# Designing a minibinder for 7,8-dihydroneopterin aldolase

The target is 7,8-dihydroneopterin aldolase from Bacteroidia.

Target sequence: MTTQIRLDKMKFYAYHGVMEQERNVGNHFTVDLTITAPLEAATRTDALEDTINYAEVFAVVKREMDIPSRLLEHVGGRILASLKASFPQITALEVKVSKMSPPFGGDVESAAVILRETYKA

Starting binder: SREELRDRKIAIHLESMVAHGADREEARRRLAFVRDVLVHSSPEVLEELRRLDSPEDIQYLFQREFGRRGADRSKVLARLAAQ

The two are predicted to dock like this:
């Protein structure tokens, strides 16, 4: 059995970027997350300790999003590192950090980075 | 007045920021800085701002105009630090 948890379109207002207007005015961001972990026991036990708590995952992501980075790759890297540290049972992660473009008539709706990691047992 | 218009639009933007997880007091401080940078906006920019009602449109205008007024930011930062 392969088990994954997804948190889709976690929304944040944050200040990542190199430009002064990005650091001072900020932007809307979304984070999409896929967590691969050995959660098969939870399918049988219905026990909270056998799964990964979605609220705790969101809190980790929020904490990292509240710390400005210059690059989306950097904040994405911090999210991956913090999630693995908080939930050692994670065997793979994929995160997409999207900076929403200026809201109207824009040629680009968003700019995003996708980071994928697989961890050894 | 020009100040009243900016304050109304800042209020709309502030509520959107908080709805998306910003700390209210930090957001207020940042928006006060943005407002002060934008104090010398042209009549054309102010008319554009008057027509905007969505938080996303207001955020875009603020970001655009903040970028244009780079030289004024250093002066506003000094005033905010003194308060």
């Amino acid at each position: 059995m392969t088990t994954q948890i997804r948190l889709d379109k976690m929304k944040f207002y944050a200040y990542h970027g190199v430009m002064e207007q990005e650091r001072n005015v900020g932007n809307h961001f979304t984070v999409d997350l896929t967590i691969t972990a050995p959660l098969e026991a939870a399918t049988r036990t219905d026990a909270l300790e056998d799964t990964i708590n979605y609220a705790e995952v969101f809190a980790v992501v929020k904490r990292e999003m509240d710390i400005p980075s210059r690059l989306l790759e950097h904040v994405g890297g911090r999210i991956l590192a913090s999630l693995k540290a908080s939930f050692p049972q994670i065997t793979a992660l994929e995160v997409k950090v999207s900076k929403m473009s200026p809201p109207f008539g824009g040629d680009v709706e968003s700019a995003a980075v996708i980071l994928r990691e697989t961890y050894k047992a | 007045s020009r100040e009243e218009l900016r304050d109304r639009k800042i209020a709309i933007h502030l509520e959107s920021m908080v709805a998306h997880g910003a700390d209210r007091e930090e957001a207020r401080r940042r928006l006060a800085f943005v407002r002060d940078v934008l104090v010398h906006s042209s009549p054309e920019v102010l008319e554009e701002l008057r027509r905007l009602d969505s938080p996303e449109d207001i955020q875009y205008l603020f970001q655009r105009e903040f970028g244009r007024r780079g030289a004024d930011r250093s002066k506003v930062l000094a005033r905010l630090a003194a308060q």

All structures here are computed, and every statement about binding rests on a prediction of the interface, not on a measurement.

## The target's Q21 helix and Y15 loop

Trial 1 introduces F33W/G67E, and the variant is predicted to bind worse than the starting design. Binder F33, in helix 2, originally rests against target N24, while G67, in helix 4, grazes target Q21. The variant cannot be placed reliably on the target. Both replacements add bulk and may crowd this target helix, but their effects cannot be separated.

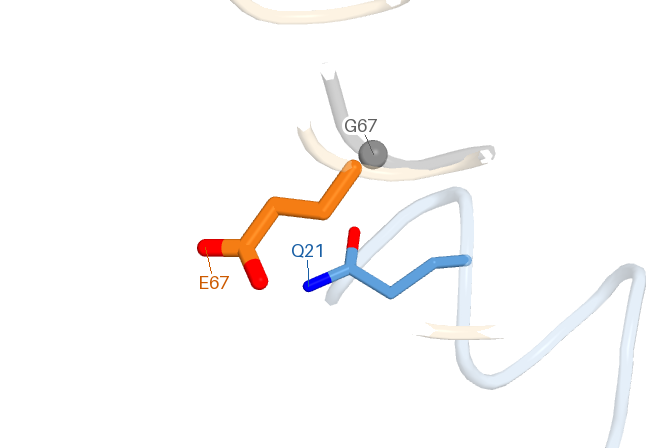
G67E near target Q21, with the old side chain in gray, the new one in orange and target residues in blue. Dashes in these pictures mark polar contacts in a single prediction; the discussion ignores those that don't recur across predictions.

With E56A/F66N in trial 2, predicted binding is far worse. Binder E56 only brushes target H28, whereas F66, also in helix 4, lies across target E20, Q21, N24 and V25. No dependable complex emerges. Exchanging that broad ring for a small polar amide is the likelier cause.

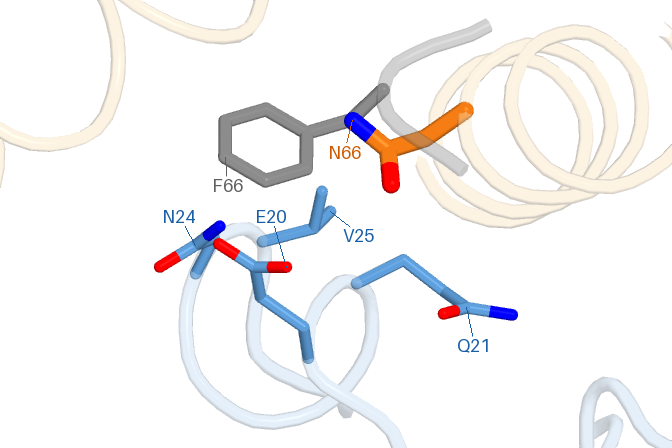
F66N with target E20, Q21, N24 and V25.

Trial 3, R30L/D57L/G67I, is also predicted to bind far worse. Binder R30, in helix 2, leans on target Y15 and hydrogen-bonds to the backbone of target R23; D57 has no lasting contact. The variant's position is uncertain. Leucine cannot donate that bond, and isoleucine may crowd target Q21, so either could contribute.

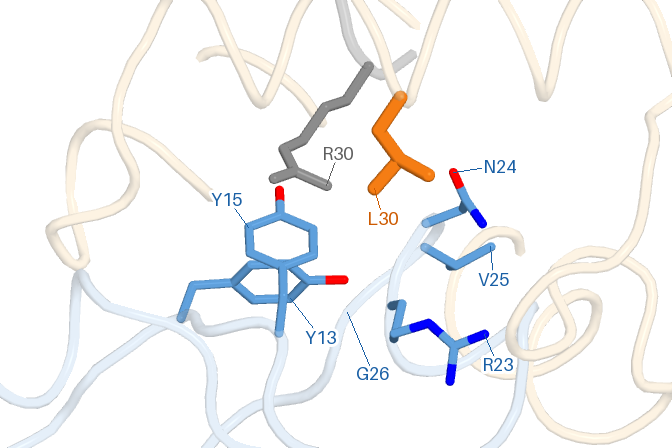
R30L laid onto the earlier design's pose, near target Y15, R23 and N24.

Trial 4 tests R30K alone and leaves predicted binding about the same. Lysine keeps the contact with target Y15 but loses the backbone hydrogen bond, while binder V34 gains contact with target V25. A long, positive side chain beside the tyrosine ring may matter more than that bond. The starting design remains the best design so far.

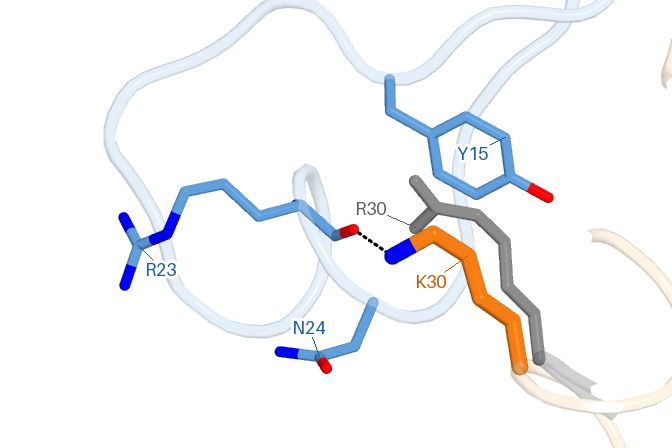
R30K with target Y15, R23 and N24.

In trial 5, M17V/R30E is predicted to bind far worse. Binder M17, in helix 1, normally sits against target Y13, and the variant finds no reliable placement. Valine shortens the reach toward Y13 and glutamate reverses the charge beside Y15, perhaps weakening both tyrosine contacts together.

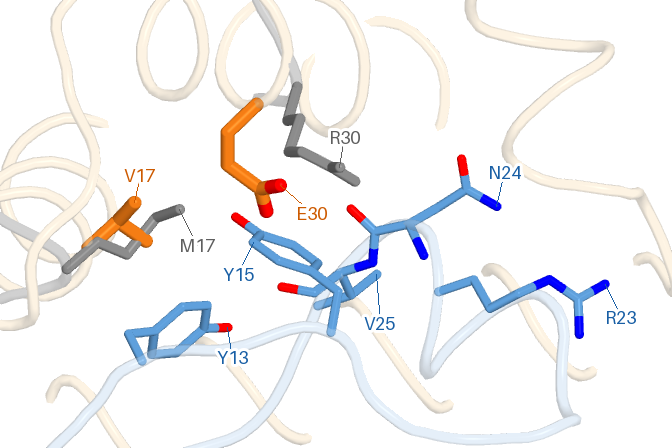
M17V/R30E laid onto the earlier design's pose, near target Y13, Y15 and R23.

## The G26 loop and neighboring strands

Trial 6 makes Q59L, which is predicted to bind better. The original glutamine, in binder helix 4, contacts target Y13 and hydrogen-bonds to the backbone of target G26. Leucine instead lightly touches target Y13, V25, G26, N27 and H28, and binder Q63 loses its hydrogen bond to N27. The contacts do not readily explain the gain, though a compact nonpolar side chain may be cheaper to bury here. Q59L is carried forward in the best design so far.

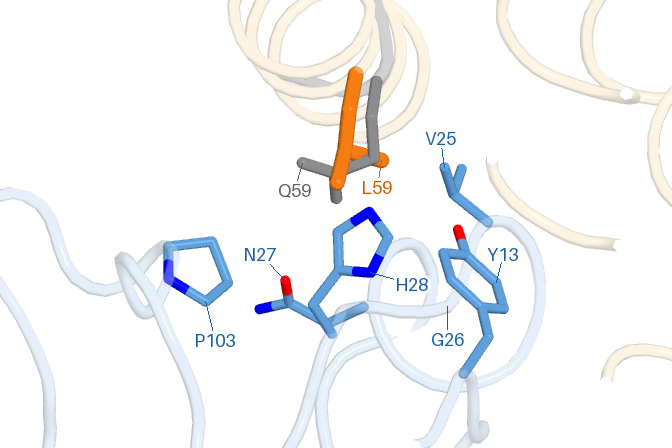
Q59L among target Y13, V25, G26, N27 and H28.

Trial 7 combines H20R/P55G/Q63S, and predicted binding is far worse. Binder H20, in helix 1, meets target K11, F12 and H28 and forms a backbone-to-backbone hydrogen bond with Y13. Binder Q63 contacts target V25 and bonds to the G26 backbone, while P55 has no persistent contact. The new complex is unresolved. Arginine near target K11 could be repelled, but the other replacements may contribute too.

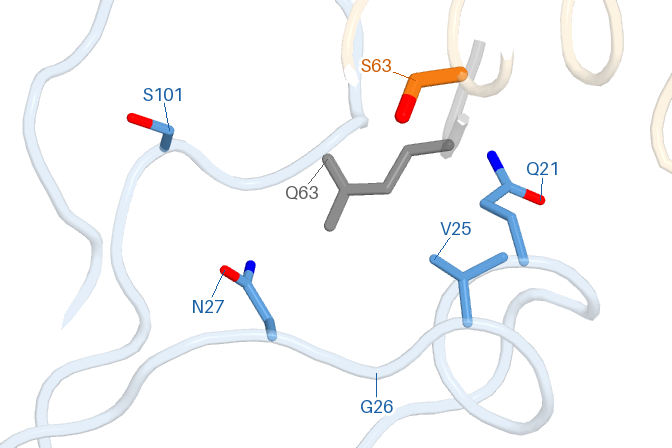
Q63S laid onto the earlier design's pose, near target V25, G26 and N27.

The pair H20Q/G21R, in trial 8, is likewise predicted to bind far worse, with no trustworthy arrangement of the chains. Glutamine removes the ring facing the target's strands. Binder G21 lies in a loop and hydrogen-bonds through its backbone to target K62, so arginine there might distort the turn or bring like charges together.

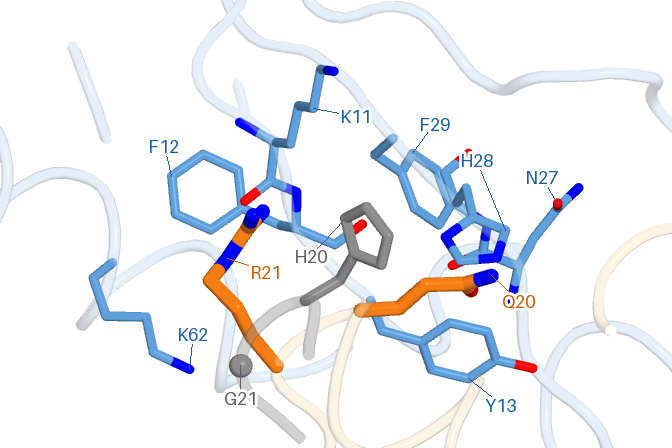
H20Q/G21R laid onto the earlier design's pose, near target K11, F12, Y13, H28 and K62.

## The binder's periphery and the target's V25 patch

For R35Y/E44D/S54R in trial 9, the prediction is far worse binding. These binder positions lie in helix 2, helix 3 and a loop, respectively, and none consistently touches the target. The variant nevertheless has no reliable placement. Contacts do not explain this; an effect on the binder's own fold is possible.

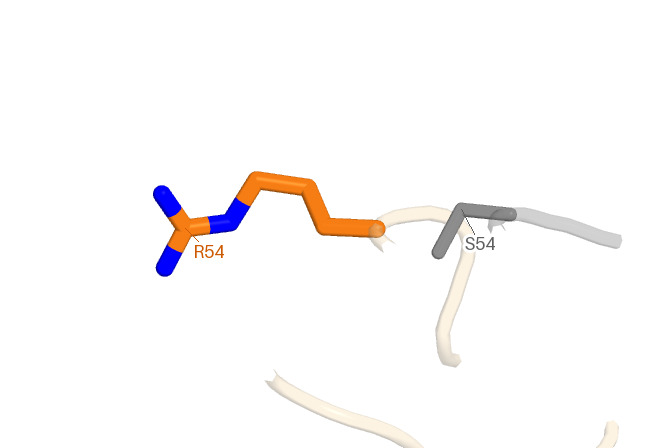
S54R, with no target residue close enough to be drawn.

Trial 10 brings in L59M/Q63M and is predicted to bind worse. Binder L59 and Q63 sit one helical turn apart, facing the target around V25 and G26, and the variant's contacts are uncertain. Two flexible methionines may fit less well there, and neither side chain can replace Q63's hydrogen bond to G26.

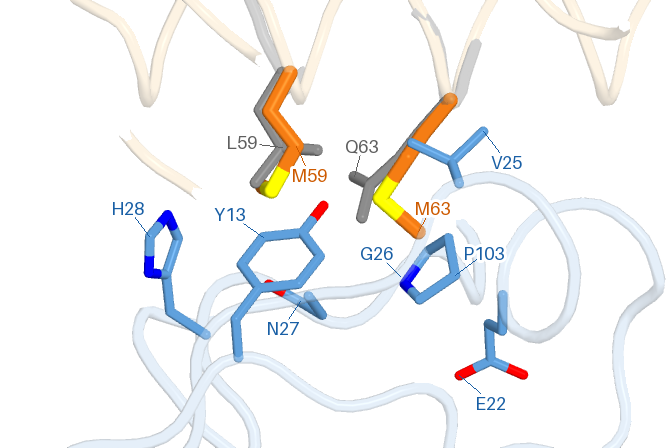
L59M/Q63M near target Y13, V25, G26, N27 and H28.

F66Y, in trial 11, makes essentially no difference to predicted binding. Tyrosine covers target E20, Q21, N24 and V25 just as phenylalanine does. The shared ring appears to do the work, with no evident benefit from the hydroxyl, and F66 stays.

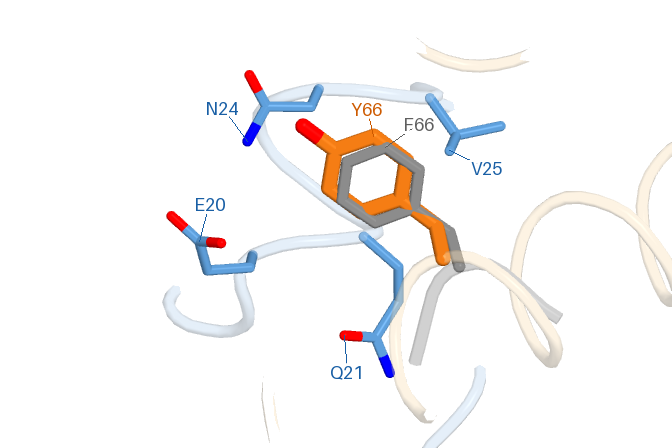
F66Y with target E20, Q21, N24 and V25.

Trial 12 tries R30K/S41A/L59H, which is predicted to bind far worse. The complex becomes too uncertain to read. R30K is tolerated alone in trial 4, and binder S41, in a loop, has no stable target contact. Suspicion therefore falls on the rigid, polar histidine replacing leucine beside target G26, although this replacement is not isolated.

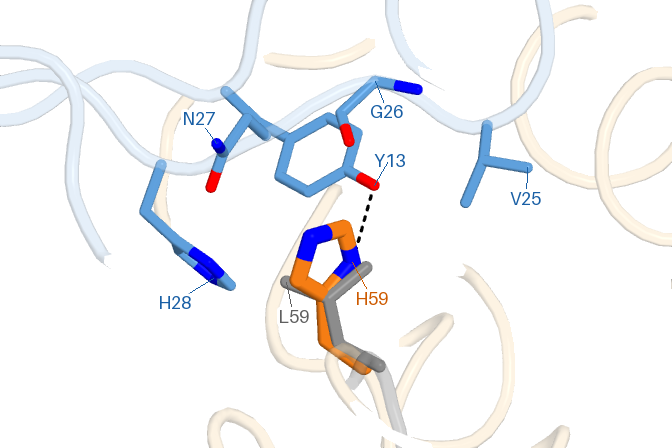
L59H near target Y13, V25, G26, N27 and H28.

Predicted binding is also far worse in trial 13, with R30L/F33Y/Q63M. Binder F33 has no regular target contact in the best design so far, but R30 and Q63 hydrogen-bond to the backbone of target R23 and G26, respectively. The variant gives no credible complex. Losing both polar side chains together may be too costly.

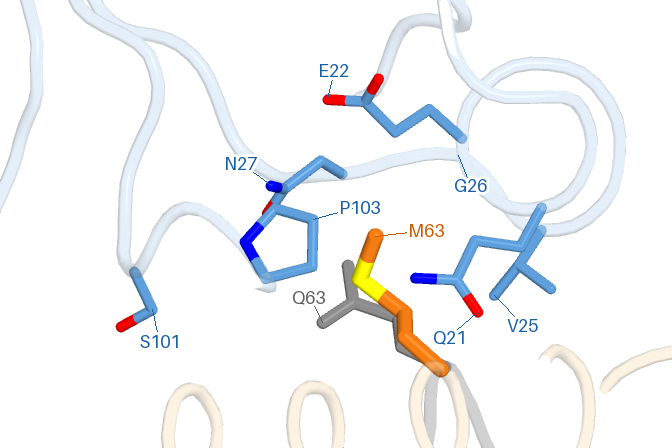
Q63M near target Q21, V25, G26 and N27.

Trial 14 makes the single replacement F66M and is predicted to bind worse. Methionine keeps contact with target Q21 and V25 but gives up E20 and N24, and a new contact between binder A22 and target Y13 does not compensate. Together with trials 2 and 11, this suggests that the patch needs the breadth of an aromatic ring as well as nonpolar character.

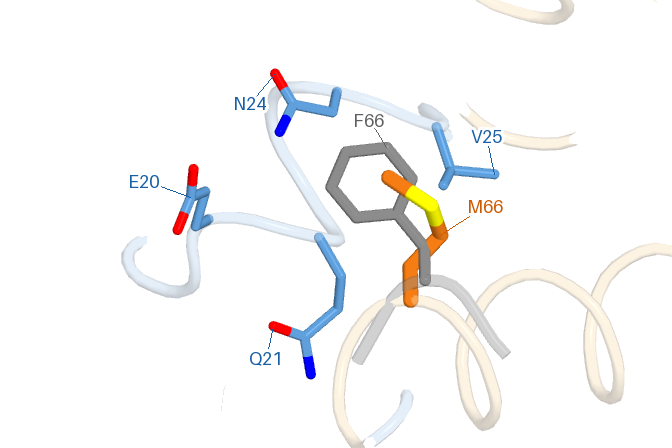
F66M with target E20, Q21, N24 and V25.

## The strand surface around F12 and H28

In trial 15, H20W/A71G/S74Q is predicted to bind far better. Binder W20 retains histidine's contacts with target K11, F12 and H28 and the backbone hydrogen bond to Y13. It also lies against target Y13, F29 and T30. Binder positions 71 and 74, in helix 4, make no sustained contact before or after. The larger ring, covering more of both strands, is the likeliest source of the gain, though it is not tested alone. All three replacements enter the best design so far.

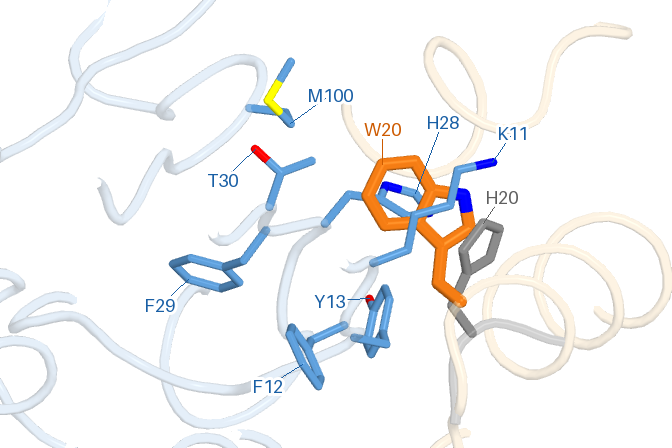
H20W against target K11, F12, Y13, H28, F29 and T30.

## Around target N24 and V25

Trial 16, F33L/R73K, is predicted to bind better. Binder F33 and R73, which contact target N24 and E20 in the starting design, no longer touch the target consistently going into this trial. The new L33 skims N24, while K73 stays clear. So small a change in contacts does not explain the gain or show which replacement matters. Both are kept in the best design so far.

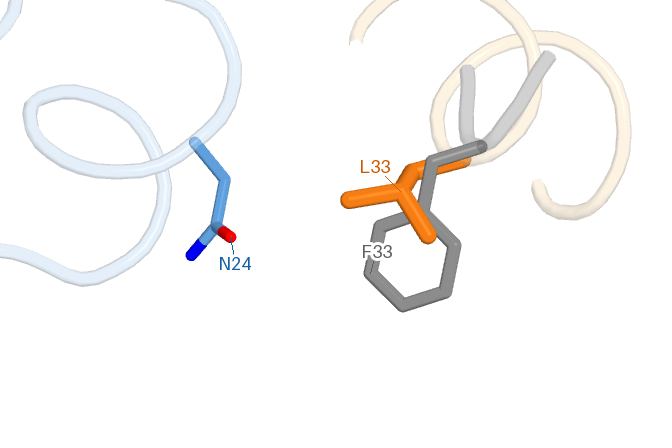
F33L beside target N24.

With R30E/K73R, trial 17 is predicted to bind worse. Binder E30 only grazes target Y15 and N24 and loses the hydrogen bond to the R23 backbone, while the restored binder R73 meets target N24. Glutamate is shorter than arginine and cannot donate to a backbone carbonyl, which plausibly contributes. However, the trial also undoes part of the previous change.

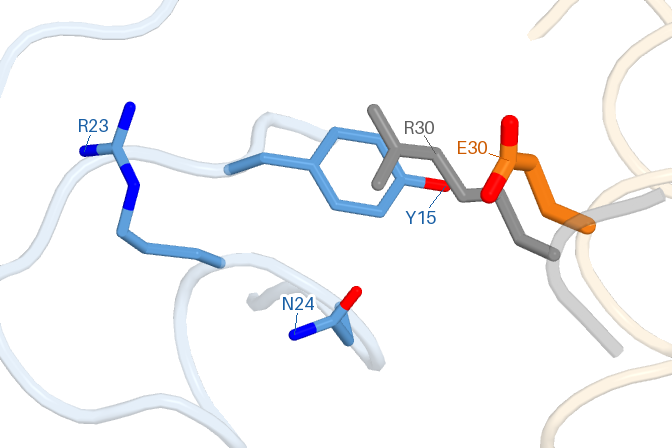
R30E with target Y15, R23 and N24.

Trial 18 isolates Q63S, and predicted binding is about unchanged. Glutamine rests on target Q21 and V25 and bonds to the G26 backbone; serine only brushes Q21 and V25. That hydrogen bond thus seems dispensable in this design, which also cautions against blaming its loss for trials 7, 10 and 13. Q63 is retained.

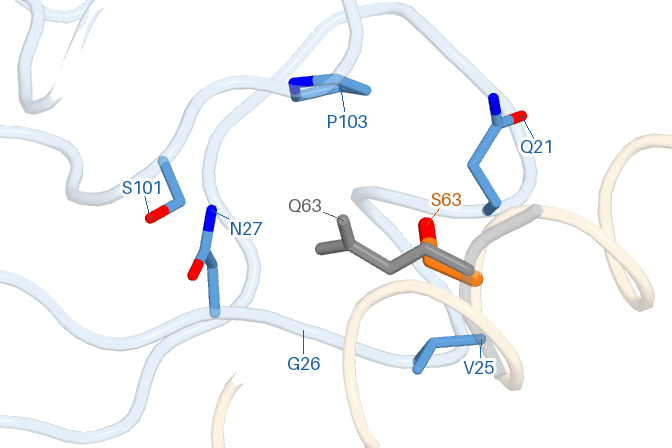
Q63S near target Q21, V25, G26 and N27.

In trial 19, R30Q/L33Q is predicted to bind worse. Binder Q30 keeps contact with target Y15 and hydrogen-bonds to it, but loses the bond to the R23 backbone. Binder Q33 touches target N24 as lightly as leucine does. The cost may come from the missing positive charge at position 30, the added polarity at 33, or both.

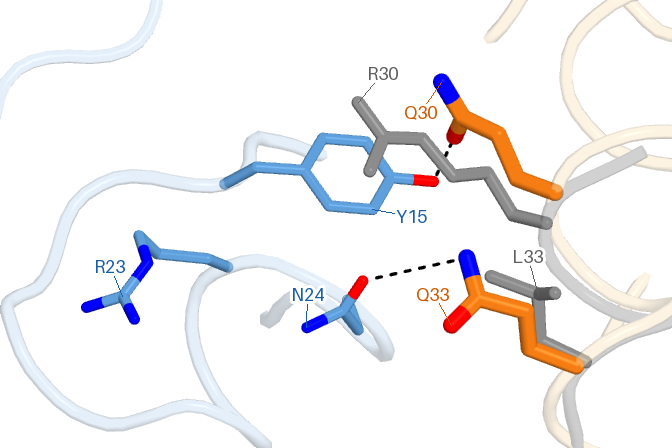
R30Q/L33Q with target Y15, R23 and N24.

## What this target wants from a binder

The best design overall comes from trial 16 and carries H20W/F33L/Q59L/A71G/R73K/S74Q. It is predicted to bind far better than the starting design, with a confidently modelled interface.

Final binder: SREELRDRKIAIHLESMVAWGADREEARRRLALVRDVLVHSSPEVLEELRRLDSPEDILYLFQREFGRRGGDKQKVLARLAAQ

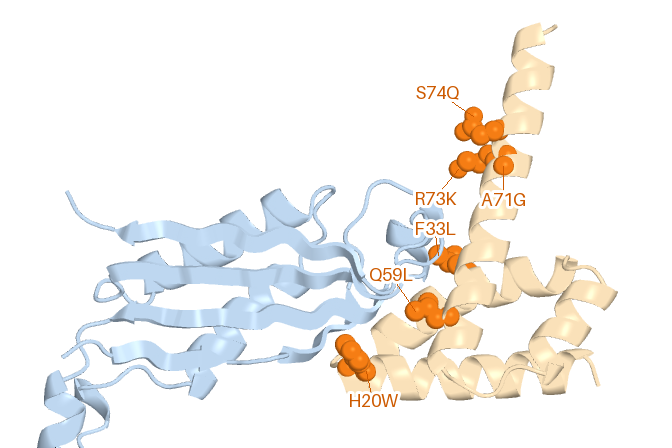
The final complex, with the target in pale blue, the binder in pale orange and side chains that differ from the start as orange spheres.

The predictions favor a broad aromatic ring at each of two binder positions. Tryptophan at 20 spans the target strands containing F12 and H28, with its backbone bonded to Y13. Phenylalanine or tyrosine at 66 covers target E20, Q21, N24 and V25. Around W20, the final model has binder H13 and M17 against target Y13, S16 hydrogen-bonded to target H28, and the G21 backbone bonded to target K62.

The predictions also favor leucine at binder position 59, beside target N27, and a long, positive side chain at 30, against target Y15, where arginine and lysine fare similarly in a direct comparison. Position 63 accepts glutamine or serine. L33 and K73 are supported only as a pair.

The clearest thing to avoid is losing the ring at binder position 66. Variants with arginine or glutamine at 20, neutral or acidic residues at 30, methionine or histidine at 59, methionine at 63, or larger residues replacing G21 or G67 are also predicted to bind worse, though always in company with other replacements. Even positions away from the target cannot be assumed safe to change.